# Shaping a minibinder against a rhodanese-like domain

The target, a rhodanese-like domain-containing protein from Bacteroidota: MLSYLKNKFFGPNIDYTELMQNGALIVDVRSPQEFNAGHAKKSKNIPLNVLKSKTASLKGKEIILVCKSGGRAGMAKSILKKEGIIAHNLGPWQRAQTL

The starting binder, a 66-residue minibinder: LEEAVRRIEGRGLSPRERELLEGVARALRAPSADAVIEEMLRVVQRLTPADQDTYLRFFREIVEAQ

The predicted pose of the binder on its target:
């Protein structure tokens, strides 16, 4: 059970540069206050608490999830998978700054 | 599970951190991975962003300890 949960939330390392070249969206699931204090230039803010209700614009696209440290992004990945949306947990939002 | 929880508790947790860790441990006792995720979502939706981070950090520490 625990190894399945680890993989489901945090997953294997993938090539995020290739995903960006293929049109992936960067979604930052932190609070609006955290986002406004600093965020990756190409990222869109959809706070974790409202993510489930805002999935329509995400359908049909690959999603790169970021947050402060990876926890919220892992939960977001699980939420989006239930909606049929392919999402990857990049972890800290600072990692998206070079994408 | 119990060994990973004890290891985290050894750091000297605040009362709030202990509550959040206990919440993670309770969710991880659910009978299936899907039930664990459902319980965690239920808990997380009622937490502040700071408490969500603490809760999910404890979750990560436990699942990565394997």
């Amino acid at each position: 059970m625990l190894s399945y949960l680890k993989n489901k939330f945090f997953g294997p390392n993938i090539d995020y540069t290739e995903l960006m070249q293929n049109g992936a969206l960067i979604v930052d699931v932190r609070s609006p206050q955290e986002f406004n204090a600093g965020h990756a230039k190409k990222s869109k803010n959809i706070p974790l608490n409202v993510l489930k209700s805002k999935t329509a614009s995400l359908k049909g696209k690959e999603i790169i999830l970021v947050c402060k440290s990876g926890g919220r992004a892992g939960m977001a990945k699980s939420i989006l998978k239930k909606e049929g949306i392919i999402a990857h947990n990049l972890g800290p939002w600072q990692r998206a700054q070079t994408l | 599970l119990e060994e990973a929880v004890r290891r985290i508790e050894g750091r000297g947790l605040s009362p709030r951190e202990r509550e959040l860790l206990e919440g993670v441990a309770r969710a991880l006792r659910a009978p299936s991975a899907d039930a664990v995720i459902e319980e965690m979502l239920r808990v997380v939706q009622r937490l502040t962003p700071a408490d969500q981070d603490t809760y999910l950090r404890f979750f990560r520490e436990i699942v990565e300890a394997q």

The site has a hydrophobic core, formed by L5, F9 and F10 near the target's N terminus and by its helical residues M75 and I79. Around this lie charged groups, including K6, K8, R72 and K82, and a loop carrying L48 and N49. The binder meets the site mainly through helices 3 and 4.

All structures and statements about binding here are predictions from modelled interfaces, not measurements. Each step makes one or more replacements in the baseline, the best design so far.

## Helices 3 and 4 across the site

With I37F, the predicted hold of the binder on the target loosens. I37, in helix 3, rests against target L5, K8 and F9, whereas the variant cannot be placed reliably. The larger ring may be hard to accommodate in this setting.

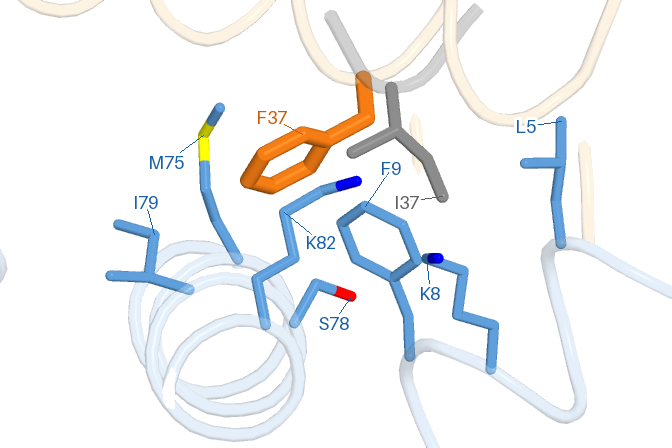
I37F beside target L5, K8 and F9, with the old side chain gray, the new one orange and target residues blue. Each close-up shows one of several predicted models, with close polar atoms joined by dashes; the text counts only contacts that most of the models share.

Predicted binding after L56G is tentatively reduced. L56, in helix 4, covers target G71, R72 and M75, and without it no dependable complex emerges. Glycine removes that nonpolar cover and also tends to destabilize helices, so either effect could contribute.

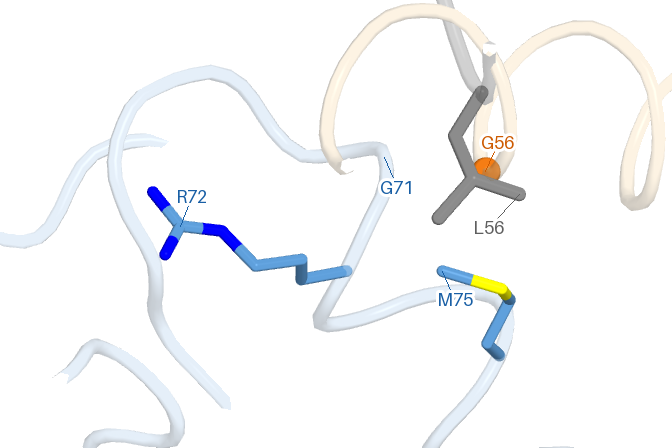
L56G with target G71, R72 and M75.

The computed outcome of P49L for engagement of the target is a loss. P49, in helix 4, only grazes target S31, E34 and R72, yet the leucine variant has no well-defined placement. Such light contacts do not explain the result; proline may matter for the shape of the backbone.

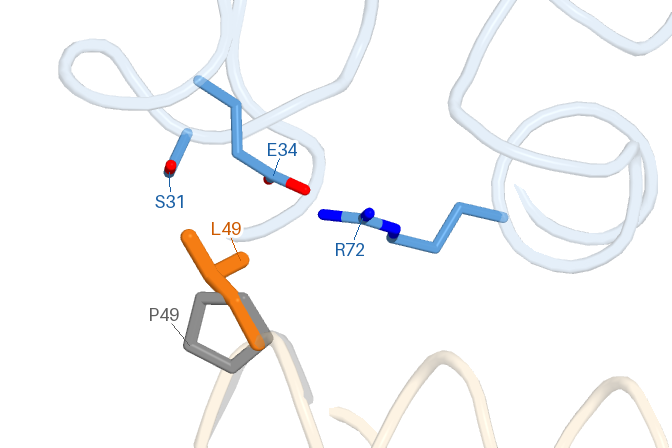
P49L laid onto the earlier design's pose, near target S31, E34 and R72.

F59K leaves predicted affinity diminished relative to the baseline. F59, in helix 4, nestles against target L5, F9 and F10, and the lysine variant's binding mode is uncertain. A charged amine is probably a poor substitute for a ring among these nonpolar groups.

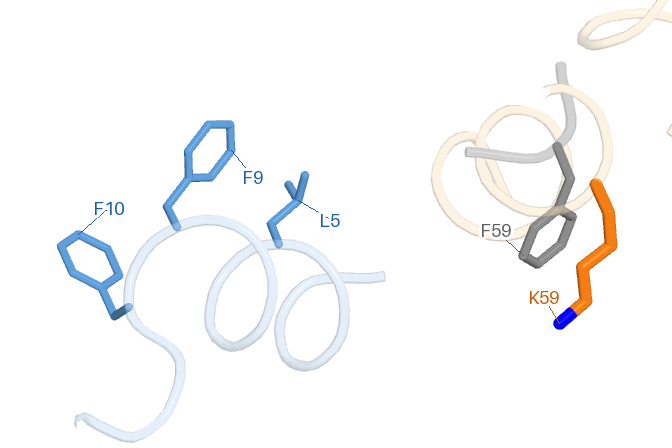
F59K against target L5, F9 and F10.

Next, E38Y, L41M and D53F are evaluated together, and the result is predicted to be a looser binder. In the baseline, E38 and L41 of helix 3 respectively pair with target K82 and touch target M75 and I79, while D53 of helix 4 pairs with target R72. The variant yields no trustworthy arrangement. Removing two salt bridges is a plausible cause, but no single replacement can be blamed.

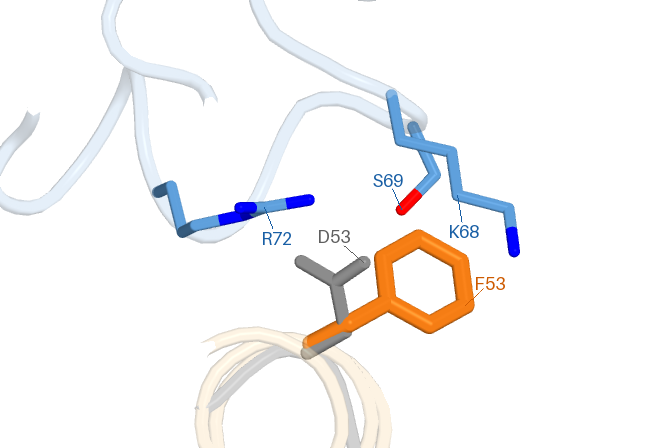
D53F laid onto the earlier design's pose, near target K68, S69 and R72.

## Helix 3 and its neighbouring contacts

With L41Y, the modelled association seems to improve greatly. Leucine reaches only target M75 and I79. Tyrosine keeps both, extends to target L48 and K52, and hydrogen bonds to the target backbone at L48, N49 and K52. Binder Q45 also gains a hydrogen bond to the backbone of target N49, although binder Q52 loses its bond to that residue. A ring with a polar tip appears well suited to this boundary between nonpolar surface and exposed backbone. L41Y enters the baseline.

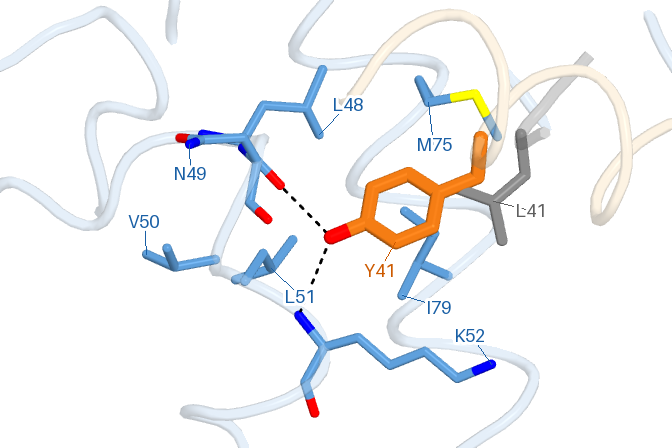
L41Y among target L48, N49, K52, M75 and I79.

When I37F is tried on this new baseline, the predicted hold loosens sharply. Isoleucine here touches target L5, K8, F9 and S78, and phenylalanine again leaves the complex unresolved. Y41 alone evidently does not make the ring acceptable.

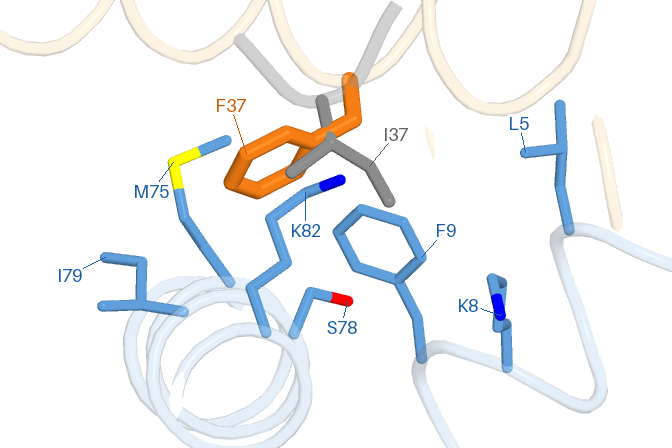
I37F with target L5, K8, F9 and S78.

After I37F, Q45M and E64D together, predicted binding is tentatively improved. F37 now settles against target M75, S78, I79 and K82, away from isoleucine's N-terminal partners. M45, in helix 3, lies against target L48 and N49 and makes a backbone hydrogen bond to N49. In helix 4, D64 forms a salt bridge with target K6, which glutamate merely touched.

Elsewhere, binder Q52 regains its bond to target N49 and binder D53 bonds to target S69, while binder Y41 loses its bonds to the L48 and N49 backbone. The effect of F37 seems to depend on its surroundings, but the gain belongs to the whole set. All three replacements are carried forward.

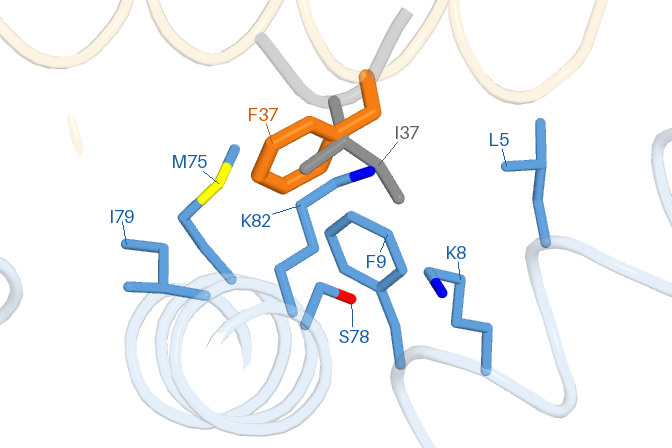
I37F with target M75, S78, I79 and K82, alongside L5, K8 and F9.

The computed outcome of Y41E, R57H and R60G is a loss of engagement. Where tyrosine touches target I79, E41 touches M75 and I79 and forms salt bridges with target K52 and K82. In helix 4, position 57 has no persistent partner before or after, and G60 retains little of arginine's contact with target F10. Binder F37 also shifts from target M75 and I79 toward L5 and K8. The new charge pairs may fail to offset the lost ring and a glycine in the helix, though these effects cannot be separated.

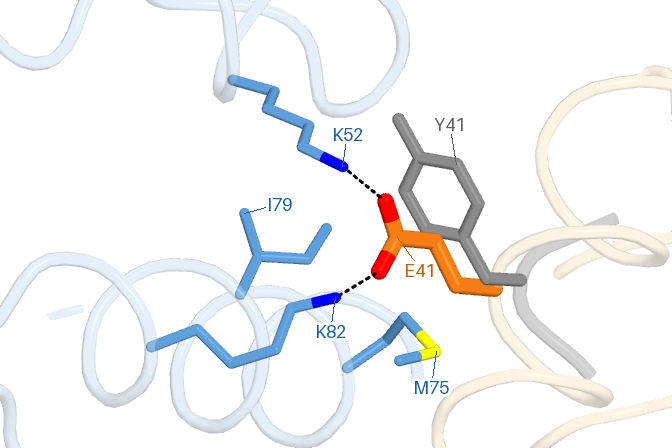
Y41E with target K52, M75, I79 and K82.

## The edges of the interface

Q66W leaves predicted affinity greatly diminished. Both side chains, at the binder's C terminus, lie against target L2. Binder D34 and D53 gain salt bridges, but three nonpolar contacts disappear: binder L28 with target L2, F59 with target L5, and V63 with target F10. The bulky indole may disturb neighbouring packing without finding a new partner.

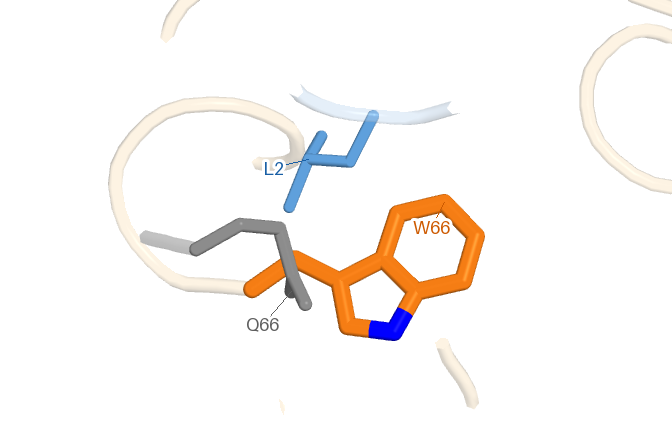
Q66W beside target L2.

E17Q gives a binder predicted to be about as tight as the baseline. Neither side chain at this helix 2 position stays in contact with the target, which fits the neutral result, although binder D53 gains a salt bridge to target R72. The replacement is not kept.

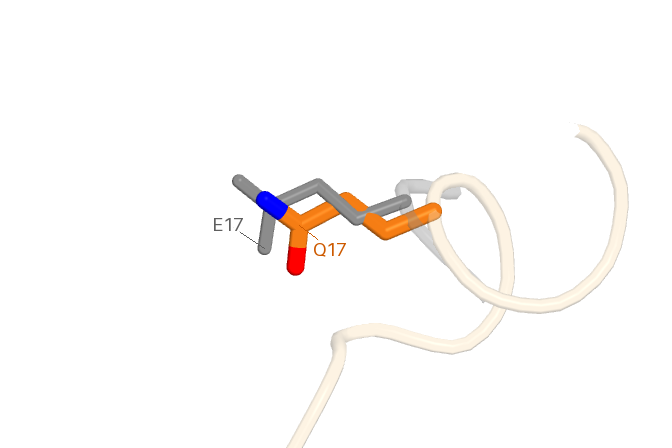
E17Q, with no target residue close enough to be drawn.

With P49G, the modelled association seems to deteriorate severely. P49 now rests on target S31, and the glycine variant has no reliable placement. Since leucine is also unfavourable, proline's restricted backbone may help to set the start of helix 4.

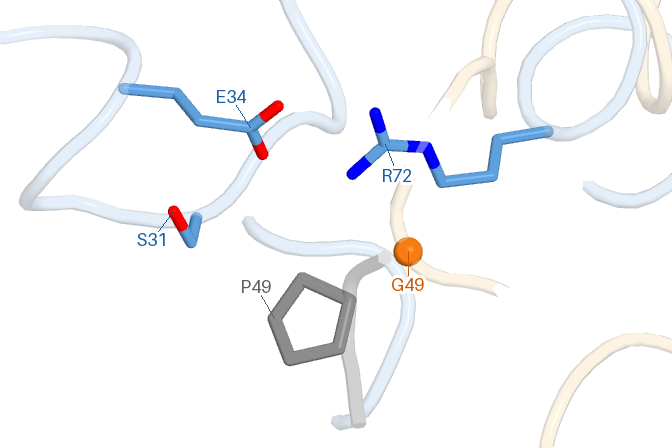
P49G laid onto the earlier design's pose, near target S31, E34 and R72.

## Polar and nonpolar contacts around the core

With F37T, the predicted hold tightens. Threonine gives up the ring's contacts with target M75, S78, I79 and K82, instead touching target F9 and hydrogen bonding to target K8. Binder D34 also pairs with K8, while binder A33 and Y41 gain contacts with target L5 and M75, respectively. Binder P49 and D53 lose their links to target S31 and S69. A small branched side chain with a hydroxyl seems to suit a spot flanked by a ring and a lysine. T37 joins the baseline.

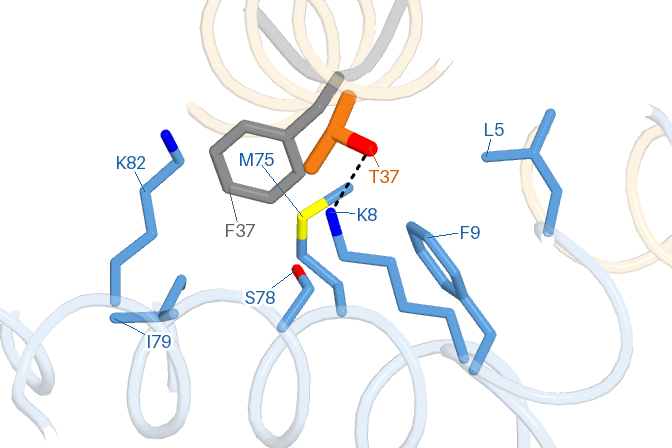
F37T with target K8, F9, M75, S78, I79 and K82.

Predicted binding after Q52D is tentatively much reduced. Binder Q52, in helix 4, hydrogen bonds to target N49 and lies along target R72; with aspartate, the model cannot settle on a complex. Despite the nearby positive charge, aspartate may be too short, and it lacks the amide's hydrogen bond donor.

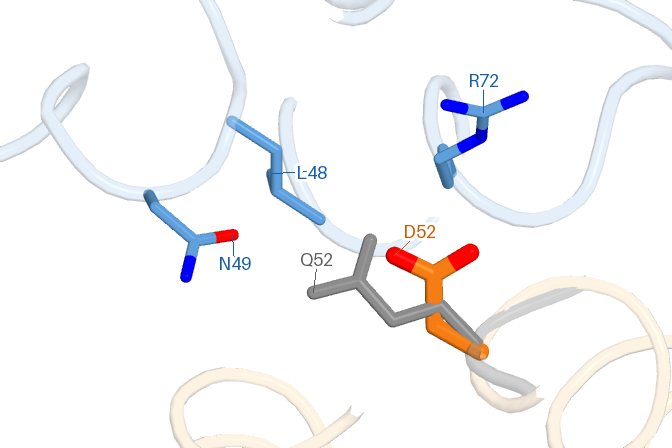
Q52D laid onto the earlier design's pose, near target L48, N49 and R72.

The computed outcome of R60I is a loss of engagement. Isoleucine keeps arginine's contact with target F10 and adds target G71, and binder D53 gains contacts with target K68 and S69. However, binder F59 loses touch with F10. That loss in the core may outweigh the additions around it.

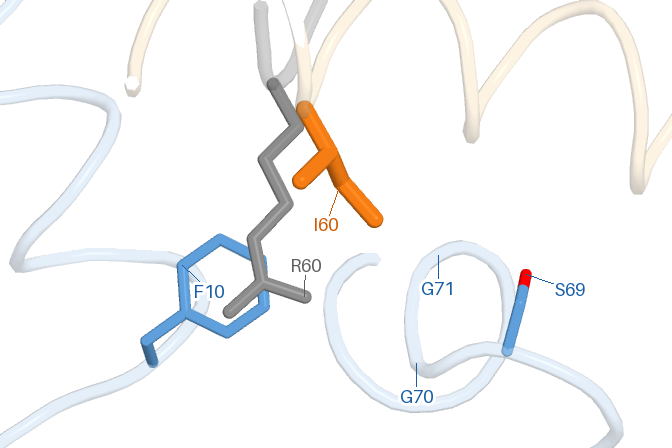
R60I with target F10, S69, G70 and G71.

Q52V leaves predicted affinity far below the baseline. Valine cannot reproduce glutamine's hydrogen bond to target N49, and the variant's position on the target is unclear. Together with Q52D, this suggests a need for both length and an amide.

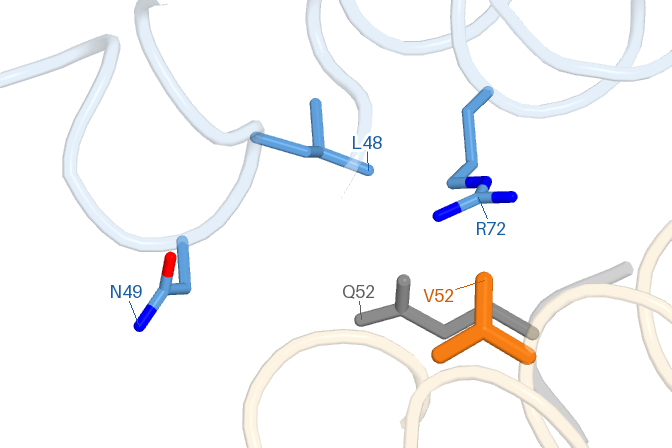
Q52V laid onto the earlier design's pose, near target L48, N49 and R72.

Y41M gives a binder predicted to be looser than the baseline. Both residues touch target M75 and I79, and binder D53 even moves away from the like charge of target E34, so the contacts do not explain the loss. Tyrosine's broad, rigid ring may fill the space better than either methionine or leucine.

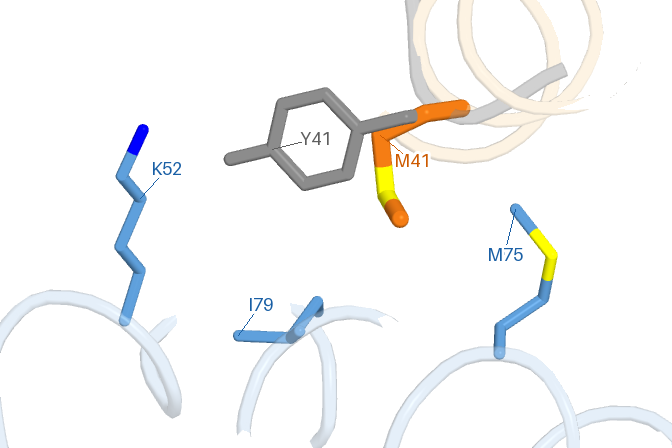
Y41M with target K52, M75 and I79.

With L28W, the modelled association seems to deteriorate markedly. L28, in helix 2, only brushes target L2 and L5, and the tryptophan variant has no convincing bound position. The large ring might crowd the target's N terminus or disrupt the binder's own packing.

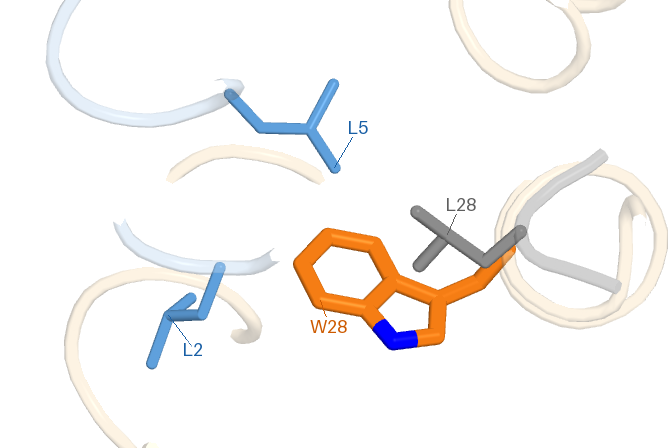
L28W near target L2 and L5.

## The assembled interface

The best design carries I37T, L41Y, Q45M and E64D. It has a confidently modelled interface and is predicted to bind far better than the start.

Its sequence is: LEEAVRRIEGRGLSPRERELLEGVARALRAPSADAVTEEMYRVVMRLTPADQDTYLRFFREIVDAQ

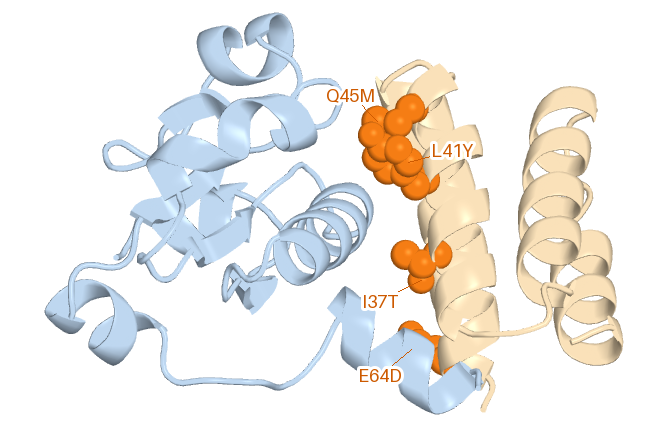
The whole final complex, with the target pale blue, the binder pale orange and side chains that differ from the start shown as orange spheres.

The predictions favor continuous nonpolar cover over the target's core: binder F59 on L5, F9 and F10, binder L56 on G71, R72 and M75, and tyrosine at binder position 41 on M75 and I79. Binder V36, M40, V44 and V63 complete this surface.

At the rim, they favor a small hydroxyl-bearing residue at binder position 37 beside target K8, glutamine at 52 for target N49, proline at 49 and arginine at 60. The acidic binder residues D34, E38, D53 and D64 face target K8, K82, R72 and K6, respectively, and binder M45 covers the L48 and N49 loop, though none of these five is tested alone.

The replacements to avoid, on these predictions, are glycine at binder positions 49 and 56, lysine at 59, shorter side chains at 52, and tryptophan at 28 or 66. Phenylalanine at 37 is unfavourable when introduced alone, and extra contacts at the rim appear to be worth little if packing in the core is lost.